Designing an antibody against a Modestobacter DUF559 protein

The target is a DUF559 domain-containing protein from Modestobacter.

Target sequence: MLDPRAQSRPESLTRYWLGTSDLPAPELQLPVTDRRGRVVAHGDLGYSRWKVLLEYEGRQHAEAGQFDRDIDRYSLMAAGGWLVLRFARRHLTGPWTVVNRTRGALLSQGWRPGQG

Starting antibody Fv, numbered sequentially along each chain: VH: EVQLVESGGGLVQPGGSLRLSCAASGFTLSDYAIHWVRQAPGKGLEWVAEFRAKINYAYYADSVKGRFTISADTSKNTAYLQMNSLRAEDTAVYYCARGRGRAGHFSANPYFEYWGQGTLVTVSS VL: DIQMTQSPSSLSASVGDRVTITCRASQSILSYLAWYQQKPGKAPKLLIYSASTLQSGVPSRFSGSRSGTDFTLTISSLQPEDFATYYCQQSYEYPFTFGQGTKVEIK

This is the structural model for those sequences.
């Protein structure tokens, strides 16, 4: 297997680390819904059942236009009961930060080990 | 009975190389994460590296990255730590250890359940 | 890197005493912490994992607890065989760092 830190997109690295854990397989391009079930955003990677979303923070997210759009998006997700985990490149060099924080998030949102 | 036995320690000059072995018995080495942890004389413990043979995955502490390489010979149920460009601060007893849980789960955080007896590496002129 | 700060560095106690060793993480590590016992000339032995779960075969006088980033190892009634150095270790993220150790001496 190639070193995922050198070659892979952040979303692919995150999926790889989660796939090598005992956590459920994450969903791609998942709808983020409000409390009435209306779709208010889409996420790249996460868990609809437990309302957990995983996002990568690249340096380009520091630009003012992107920041403003992110504020609205995160507010809508929080209002819908979503827990959003944000990861930097340094967190993706190994599995533990991604897996440990995702487990904590899933447990806090009602997931129990053994729920596939 | 699970056992880990290190060998290959000795005296080496700065800049030299040495290869340590970690022979496993009582379990299949490729089914578990194998770690190296070292302890300088009279000092505390320092994690060095992790290796998972089944998926050919390794991760190294910054202090040894680029100088140390883990490998395994699954037919001999043995892991190896190749140490190059050795420095005085590498002087330590080197332990191999097995983490709890199996190699297929990164959710089994590395709590070192089984340890070998250690092998001493001395880097001195 | 996550720094693990143990206290005290050493202590002396009598058989039967309650002994408490603390370990503080430099950031949140949730409950991903282990305690090890190491006797002179021997490899470390796992006592407690996940902050408070006792390893199989370890006497019940050992216990672990967590309050935020502060972790405690307690020996409820010190025995002669408990003379050793104790280390905490975070298993939350690379590199898996250890505390500097606490030497427990029996009077």
């Amino acid at each position: 297997m190639l070193d995922p830190r050198a070659q892979s997109r952040p979303e692919s690295l995150t999926r790889y680390w989660l796939g090598t854990s005992d956590l459920p397989a994450p969903e791609l391009q998942l709808p983020v819904t409000d409390r009435r079930g209306r779709v208010v955003a889409h996420g790249d990677l996460g868990y609809s059942r437990w309302k957990v979303l995983l996002e990568y923070e690249g340096r380009q997210h520091a630009e003012a236009g992107q920041f403003d759009r992110d504020i609205d998006r995160y507010s809508l997700m929080a209002a819908g009961g979503w827990l959003v985990l944000r990861f930097a490149r340094r967190h993706l060099t190994g599995p533990w930060t991604v897996v440990n924080r995702t487990r904590g998030a899933l447990l806090s949102q009602g997931w129990r080990p053994g729920q596939g | 009975e699970v056992q880990l036995v290190e060998s290959g320690g000795g005296l080496v000059q700065p800049g030299g190389s040495l290869r340590l072995s970690c022979a496993a018995s009582g379990f299949t080495l490729s089914d578990y994460a194998i770690h190296w942890v070292r302890q300088a004389p009279g000092k505390g413990l320092e994690w060095v590296a992790e290796f998972r043979a089944k998926i050919n995955y390794a991760y190294y502490a910054d202090s040894v990255k680029g100088r140390f390489t883990i490998s395994a010979d699954t037919s001999k149920n043995t892991a190896y730590l190749q140490m190059n460009s050795l420095r005085a601060e590498d002087t330590a007893v080197y332990y191999c250890a097995r983490g709890r849980g199996r190699a297929g789960h990164f959710s089994a955080n590395p709590y070192f359940e089984y340890w070998g007896q250690g092998t001493l590496v001395t880097v001195s002129s | 890197d996550i720094q693990m700060t143990q206290s005290p560095s050493s202590l002396s106690a009598s058989v039967g005493d309650r002994v408490t060793i603390t370990c503080r993480a430099s950031q949140s590590i949730l409950s991903y912490l282990a305690w090890y016992q190491q006797k002179p000339g021997k490899a470390p032995k796992l006592l407690i994992y996940s902050a408070s779960t006792l390893q199989s075969g370890v006497p019940s006088r050992f216990s672990g607890s967590r309050s935020g980033t502060d972790f405690t190892l307690t020996i409820s009634s010190l025995q002669p065989e408990d003379f050793a150095t104790y280390y905490c270790q975070q298993s939350y993220e690379y590199p898996f760092t250890f505390g500097q150790g606490t030497k427990v001496e029996i009077k």

All structures and binding effects here are computed predictions, not measurements.

1. Q: Are arginine in place of heavy-chain Tyr59, arginine in place of light-chain Tyr32 and lysine in place of light-chain Tyr94 predicted to strengthen or weaken binding? A: Predicted to weaken it, so the starting design remains the current lead. The tyrosines contact the target's Thr93, Asn100 and Gly94–Trp96, respectively, and the mutant has no reliable pose. Flexible, charged side chains probably replace these rings poorly.

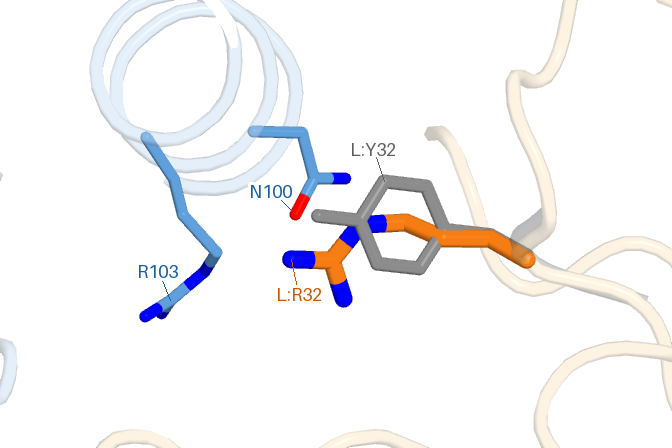
Arginine in place of light-chain Tyr32, overlaid on the lead's pose near target Asn100 and Arg103, with the old side chain gray, the new orange and target residues blue. Each close-up shows one of several predicted models, with close polar atoms joined by dashes; some don't hold up in repeat predictions, and the text doesn't count them.

2. Q: How would leucine in place of heavy-chain Phe112 and aspartate in place of light-chain Glu93 change target engagement? A: They strengthen predicted engagement, and both are kept. The shorter acid retains the hydrogen bond to target Thr97 and adds packing against Trp96, while neither residue at 112 steadily touches the target. Some heavy-chain contacts disappear, so the gain is only partly explained.

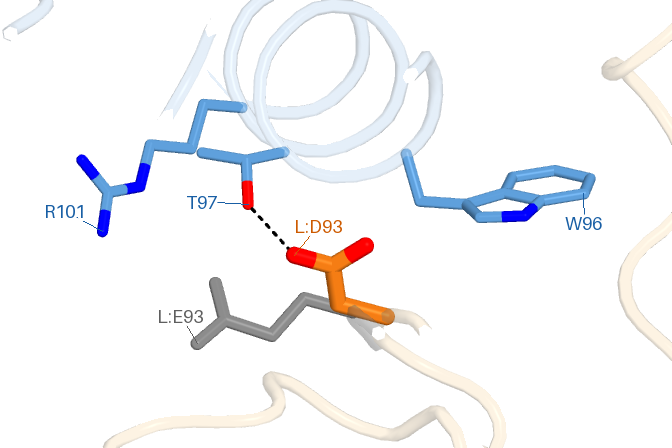
Aspartate in place of light-chain Glu93, with target Trp96, Thr97 and Arg101.

3. Q: Is a mutant with glutamine in place of heavy-chain His105, tryptophan in place of heavy-chain Ser107 and tryptophan in place of light-chain Asp93 an upgrade? A: No, a large predicted downgrade. In the current lead, His105 rests against target Thr20 and Ser21, Ser107 hydrogen-bonds to target Asp22 and Arg103, and Asp93 to target Thr97. No dependable pose emerges, perhaps because tryptophans crowd two small polar sites.

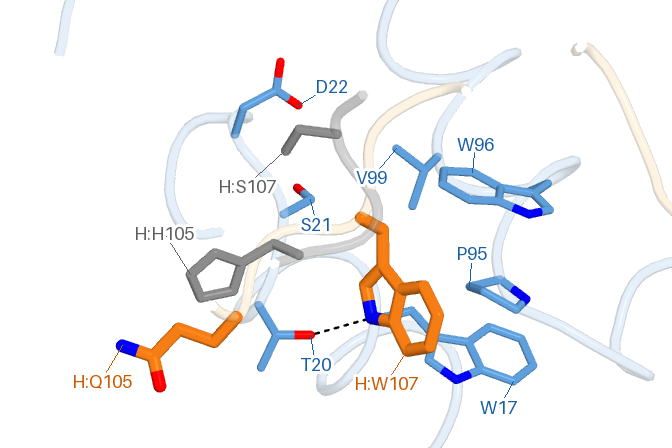
Tryptophan in place of heavy-chain Ser107 and glutamine in place of heavy-chain His105, near target Thr20, Ser21 and Asp22.

4. Q: With threonine in place of heavy-chain Phe106, phenylalanine in place of heavy-chain Ser107 and histidine in place of light-chain Tyr32, does the antibody bind more tightly? A: No; predicted binding is weaker and the pose uncertain. Phe106, in CDR-H3, lies against the target's Trp17, Thr20, Pro95 and Trp96, a patch threonine is probably too small to cover. Ser107's hydroxyl goes too, and Tyr32's hydrogen bonds to target Asn100 and Arg103 are at risk.

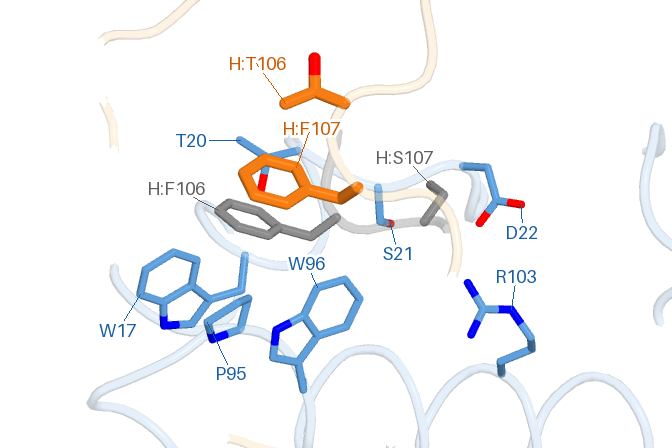
Phenylalanine in place of heavy-chain Ser107 and threonine in place of heavy-chain Phe106, overlaid near target Trp17, Asp22 and Trp96.

5. Q: If you tried leucine in place of heavy-chain Phe106, valine in place of light-chain Leu30 and methionine in place of light-chain Phe96, what would you anticipate? A: A steep predicted decline, with no trustworthy pose. Leu30 only grazes target Asn100, but both phenylalanines press against target Trp96. Hydrophobicity alone may not substitute for flat rings.

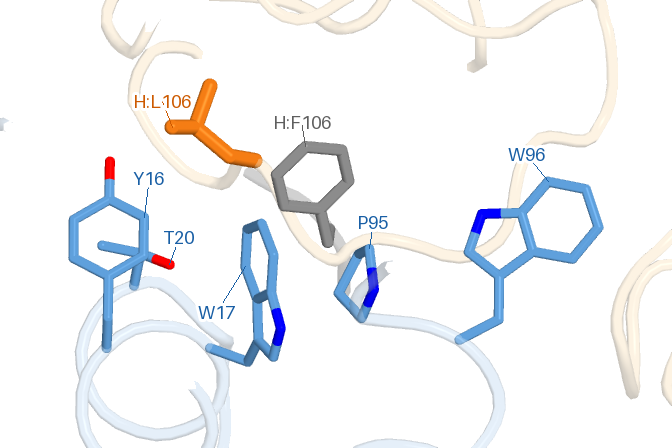
Leucine in place of heavy-chain Phe106, with target Trp17, Thr20, Pro95 and Trp96.

6. Q: Are phenylalanine in place of heavy-chain Tyr57 and tyrosine in place of heavy-chain Phe106 predicted to strengthen or weaken binding? A: Predicted to weaken it. Both original rings contact target Trp17, and the mutations merely remove one hydroxyl and add another. The mutant cannot be placed reliably, and the old contacts do not explain why.

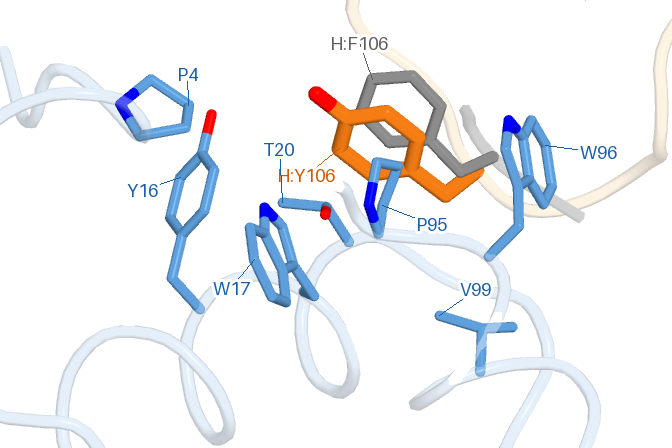
Tyrosine in place of heavy-chain Phe106, with target Trp17, Thr20, Pro95 and Trp96.

7. Q: How would threonine in place of heavy-chain Ser107, arginine in place of light-chain Tyr92 and glycine in place of light-chain Asp93 change engagement? A: They greatly weaken predicted engagement, leaving the pose unresolved. Tyr92 hydrogen-bonds to target Asn100 and Arg101, and an arginine there might repel Arg101. Glycine removes the acid that reaches target Thr97, while threonine adds a branch near target Asp22.

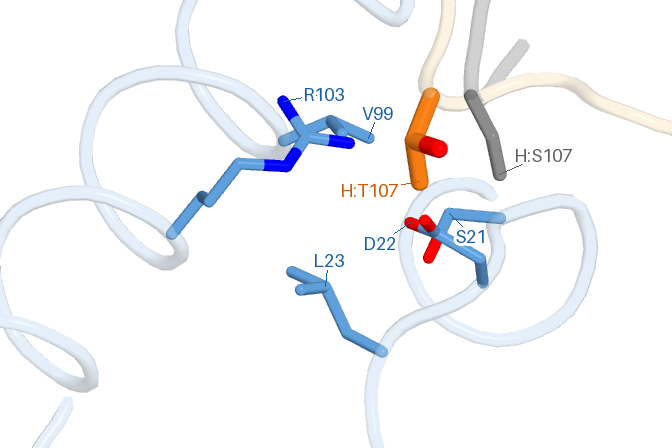
Threonine in place of heavy-chain Ser107, overlaid near target Ser21, Asp22 and Arg103.

8. Q: Is a mutant with isoleucine in place of heavy-chain Arg52 and serine in place of light-chain Asp93 an upgrade? A: No, a major predicted downgrade without a credible pose. Both original residues touch target Trp96. Serine can hydrogen-bond, but may lack the reach and charge suited to target Thr97 and nearby Arg101; isoleucine could also be responsible.

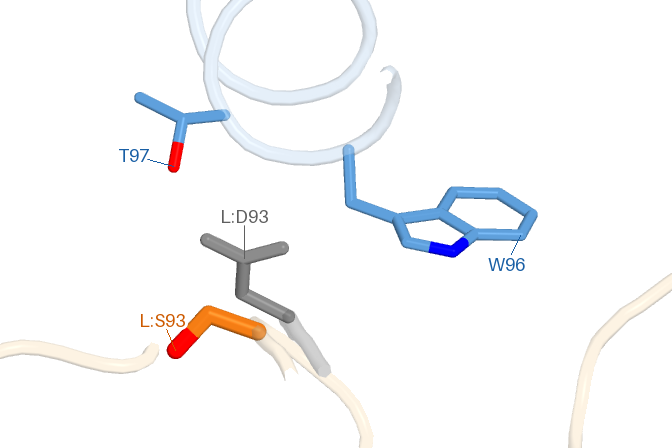
Serine in place of light-chain Asp93, overlaid near target Trp96 and Thr97.

9. Q: With serine in place of heavy-chain Ala33, glutamate in place of heavy-chain Arg52 and leucine in place of heavy-chain Gly99, does the antibody bind more tightly? A: Yes, it is predicted to, and all three join the current lead. Position 33 still makes no steady contact, position 52 lets go of target Trp96, and Leu99 just brushes that tryptophan. The benefit may be indirect: some contacts vanish, but heavy-chain Tyr57 gains target Pro95, and heavy-chain Phe106 gains target Ser21 and Val99.

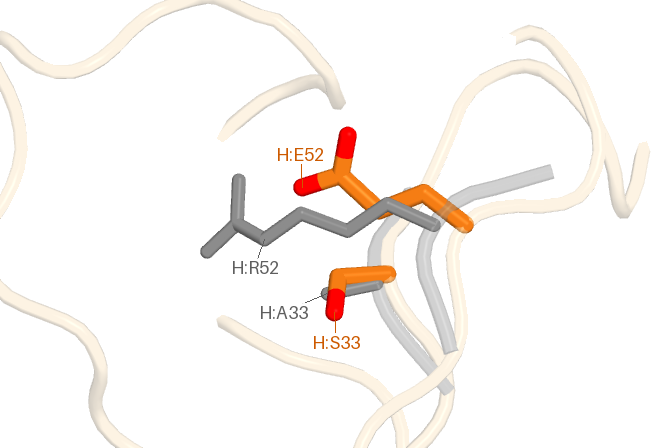
Glutamate in place of heavy-chain Arg52 and serine in place of heavy-chain Ala33, with no target residue close enough to draw.

10. Q: If you tried serine in place of heavy-chain Pro110 and lysine in place of light-chain Tyr94, what would you anticipate? A: A sharp predicted decline, with no settled pose. Both original residues lie against target Trp96, and Tyr94 also covers target Gly94. Polar, more flexible replacements probably cradle the tryptophan less well.

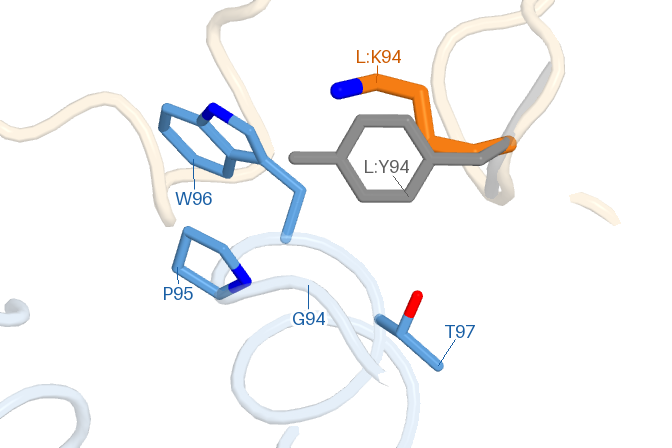
Lysine in place of light-chain Tyr94, overlaid near target Gly94, Pro95 and Trp96.

11. Q: Are phenylalanine in place of heavy-chain His105 and tyrosine in place of heavy-chain Phe106 predicted to strengthen or weaken binding? A: Predicted to strengthen it, and both carry forward. His105 only skims target Thr20 and Trp96, whereas Phe105 settles against Thr20, Ser21 and Asp22. Tyr106 preserves the old contacts and adds packing with target Thr20. Since it also appears in the weaker mutant 6, its value may depend on its companions.

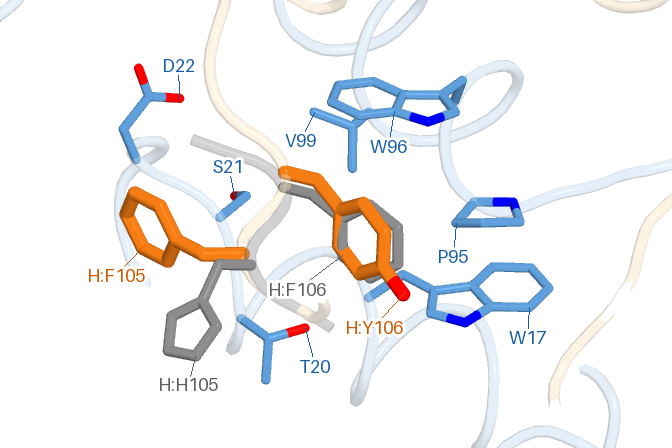
Tyrosine in place of heavy-chain Phe106 and phenylalanine in place of heavy-chain His105, near target Thr20, Ser21, Asp22 and Trp96.

12. Q: How would arginine in place of heavy-chain Tyr106 and serine in place of light-chain Tyr32 change engagement? A: They weaken predicted engagement considerably. Arginine keeps the backbone hydrogen bond to target Thr20 and adds another, but loses packing against Thr20 and Val99. Serine abandons target Asn100 and Arg103. New hydrogen bonds apparently cannot offset these losses.

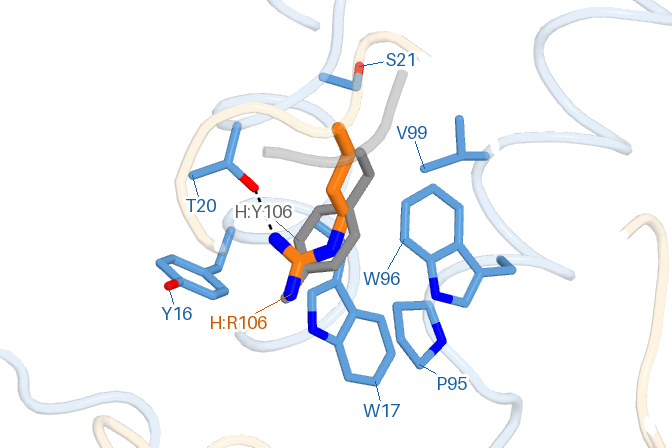
Arginine in place of heavy-chain Tyr106, with target Trp17, Thr20, Trp96 and Val99.

13. Q: Is a mutant with valine in place of heavy-chain Leu99, arginine in place of heavy-chain Tyr106 and phenylalanine in place of light-chain Tyr32 an upgrade? A: No, a predicted downgrade. The pose shifts, valine loses leucine's contact with target Trp96, and arginine gives up target Trp17, Ser21 and Val99. Phe32 still touches target Asn100 but lacks tyrosine's hydrogen bonds. Thinner hydrophobic packing is a plausible cause.

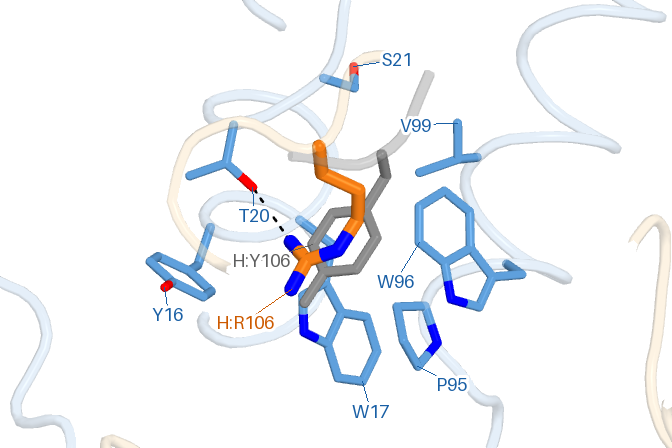
Arginine in place of heavy-chain Tyr106, with target Thr20, Pro95 and Trp96.

14. Q: With proline in place of heavy-chain Ala103, phenylalanine in place of heavy-chain Tyr106 and isoleucine in place of light-chain Tyr32, does the antibody bind more tightly? A: Yes, tighter binding is predicted, and all three are kept. Position 103 still has no steady contact, though proline may stiffen CDR-H3. Phe106 moves from the target's Trp96 patch to Tyr16, while holding Thr20. Ile32 retains packing with target Asn100 but no hydrogen bonds. Heavy-chain Glu50 gains a hydrogen bond to target Trp96, and heavy-chain Ser107 one to target Trp17's backbone, so the rearrangement as a whole may be what helps.

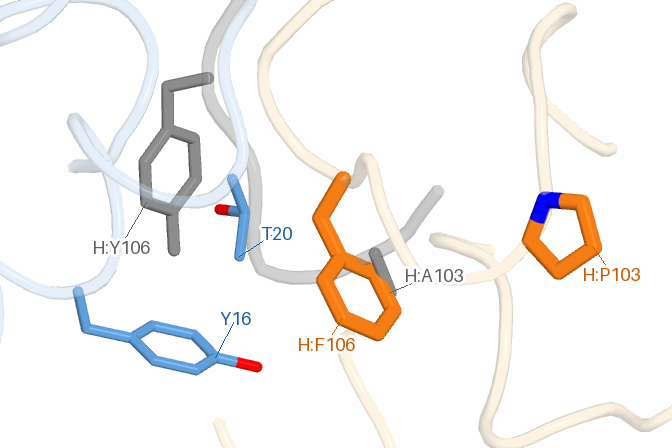
Phenylalanine in place of heavy-chain Tyr106 and proline in place of heavy-chain Ala103, with target Tyr16 and Thr20.

Mutant 14 is the best design overall, with a confidently modelled interface and far better predicted binding than the start.

Final sequence: VH: EVQLVESGGGLVQPGGSLRLSCAASGFTLSDYSIHWVRQAPGKGLEWVAEFEAKINYAYYADSVKGRFTISADTSKNTAYLQMNSLRAEDTAVYYCARLRGRPGFFSANPYLEYWGQGTLVTVSS VL: DIQMTQSPSSLSASVGDRVTITCRASQSILSILAWYQQKPGKAPKLLIYSASTLQSGVPSRFSGSRSGTDFTLTISSLQPEDFATYYCQQSYDYPFTFGQGTKVEIK

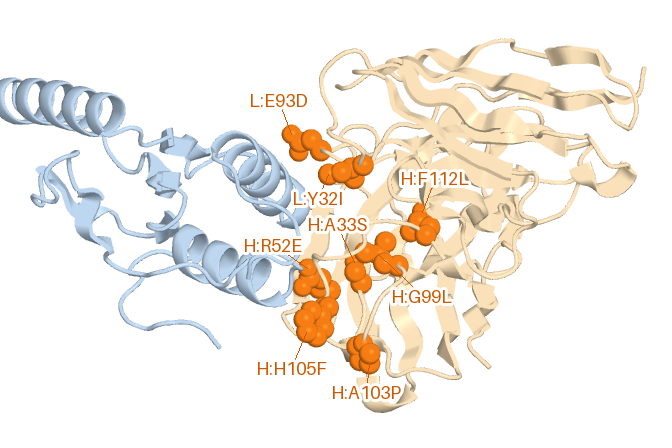
The final complex, target pale blue and antibody pale orange, with side chains that differ from the start as orange spheres.

Because mutations always come in groups, lessons about single positions are inferences. The predictions favor surrounding the target's helical Trp96 with rings and nonpolar side chains: heavy-chain Leu99 and Pro110, and light-chain Tyr94 and Phe96, with heavy-chain Glu50 supplying a hydrogen bond.

At the target's Tyr16, Trp17 and Thr20, they favor aromatic residues at heavy-chain 57 and 106, a small serine at heavy-chain 107, and backbone hydrogen bonds from CDR-H3. Heavy-chain Glu52 ends up hydrogen-bonded to target Trp17.

On the light chain, they favor a short acid at 93, which hydrogen-bonds to target Thr97 and forms a salt bridge with Arg101. Tyr92 and Ile32 pack against target Asn100.

The predictions disfavor mutants with nonaromatic residues at heavy-chain 106, anything larger than serine at heavy-chain 107, an uncharged light-chain 93, or positive charges at light-chain 32, 92 or 94.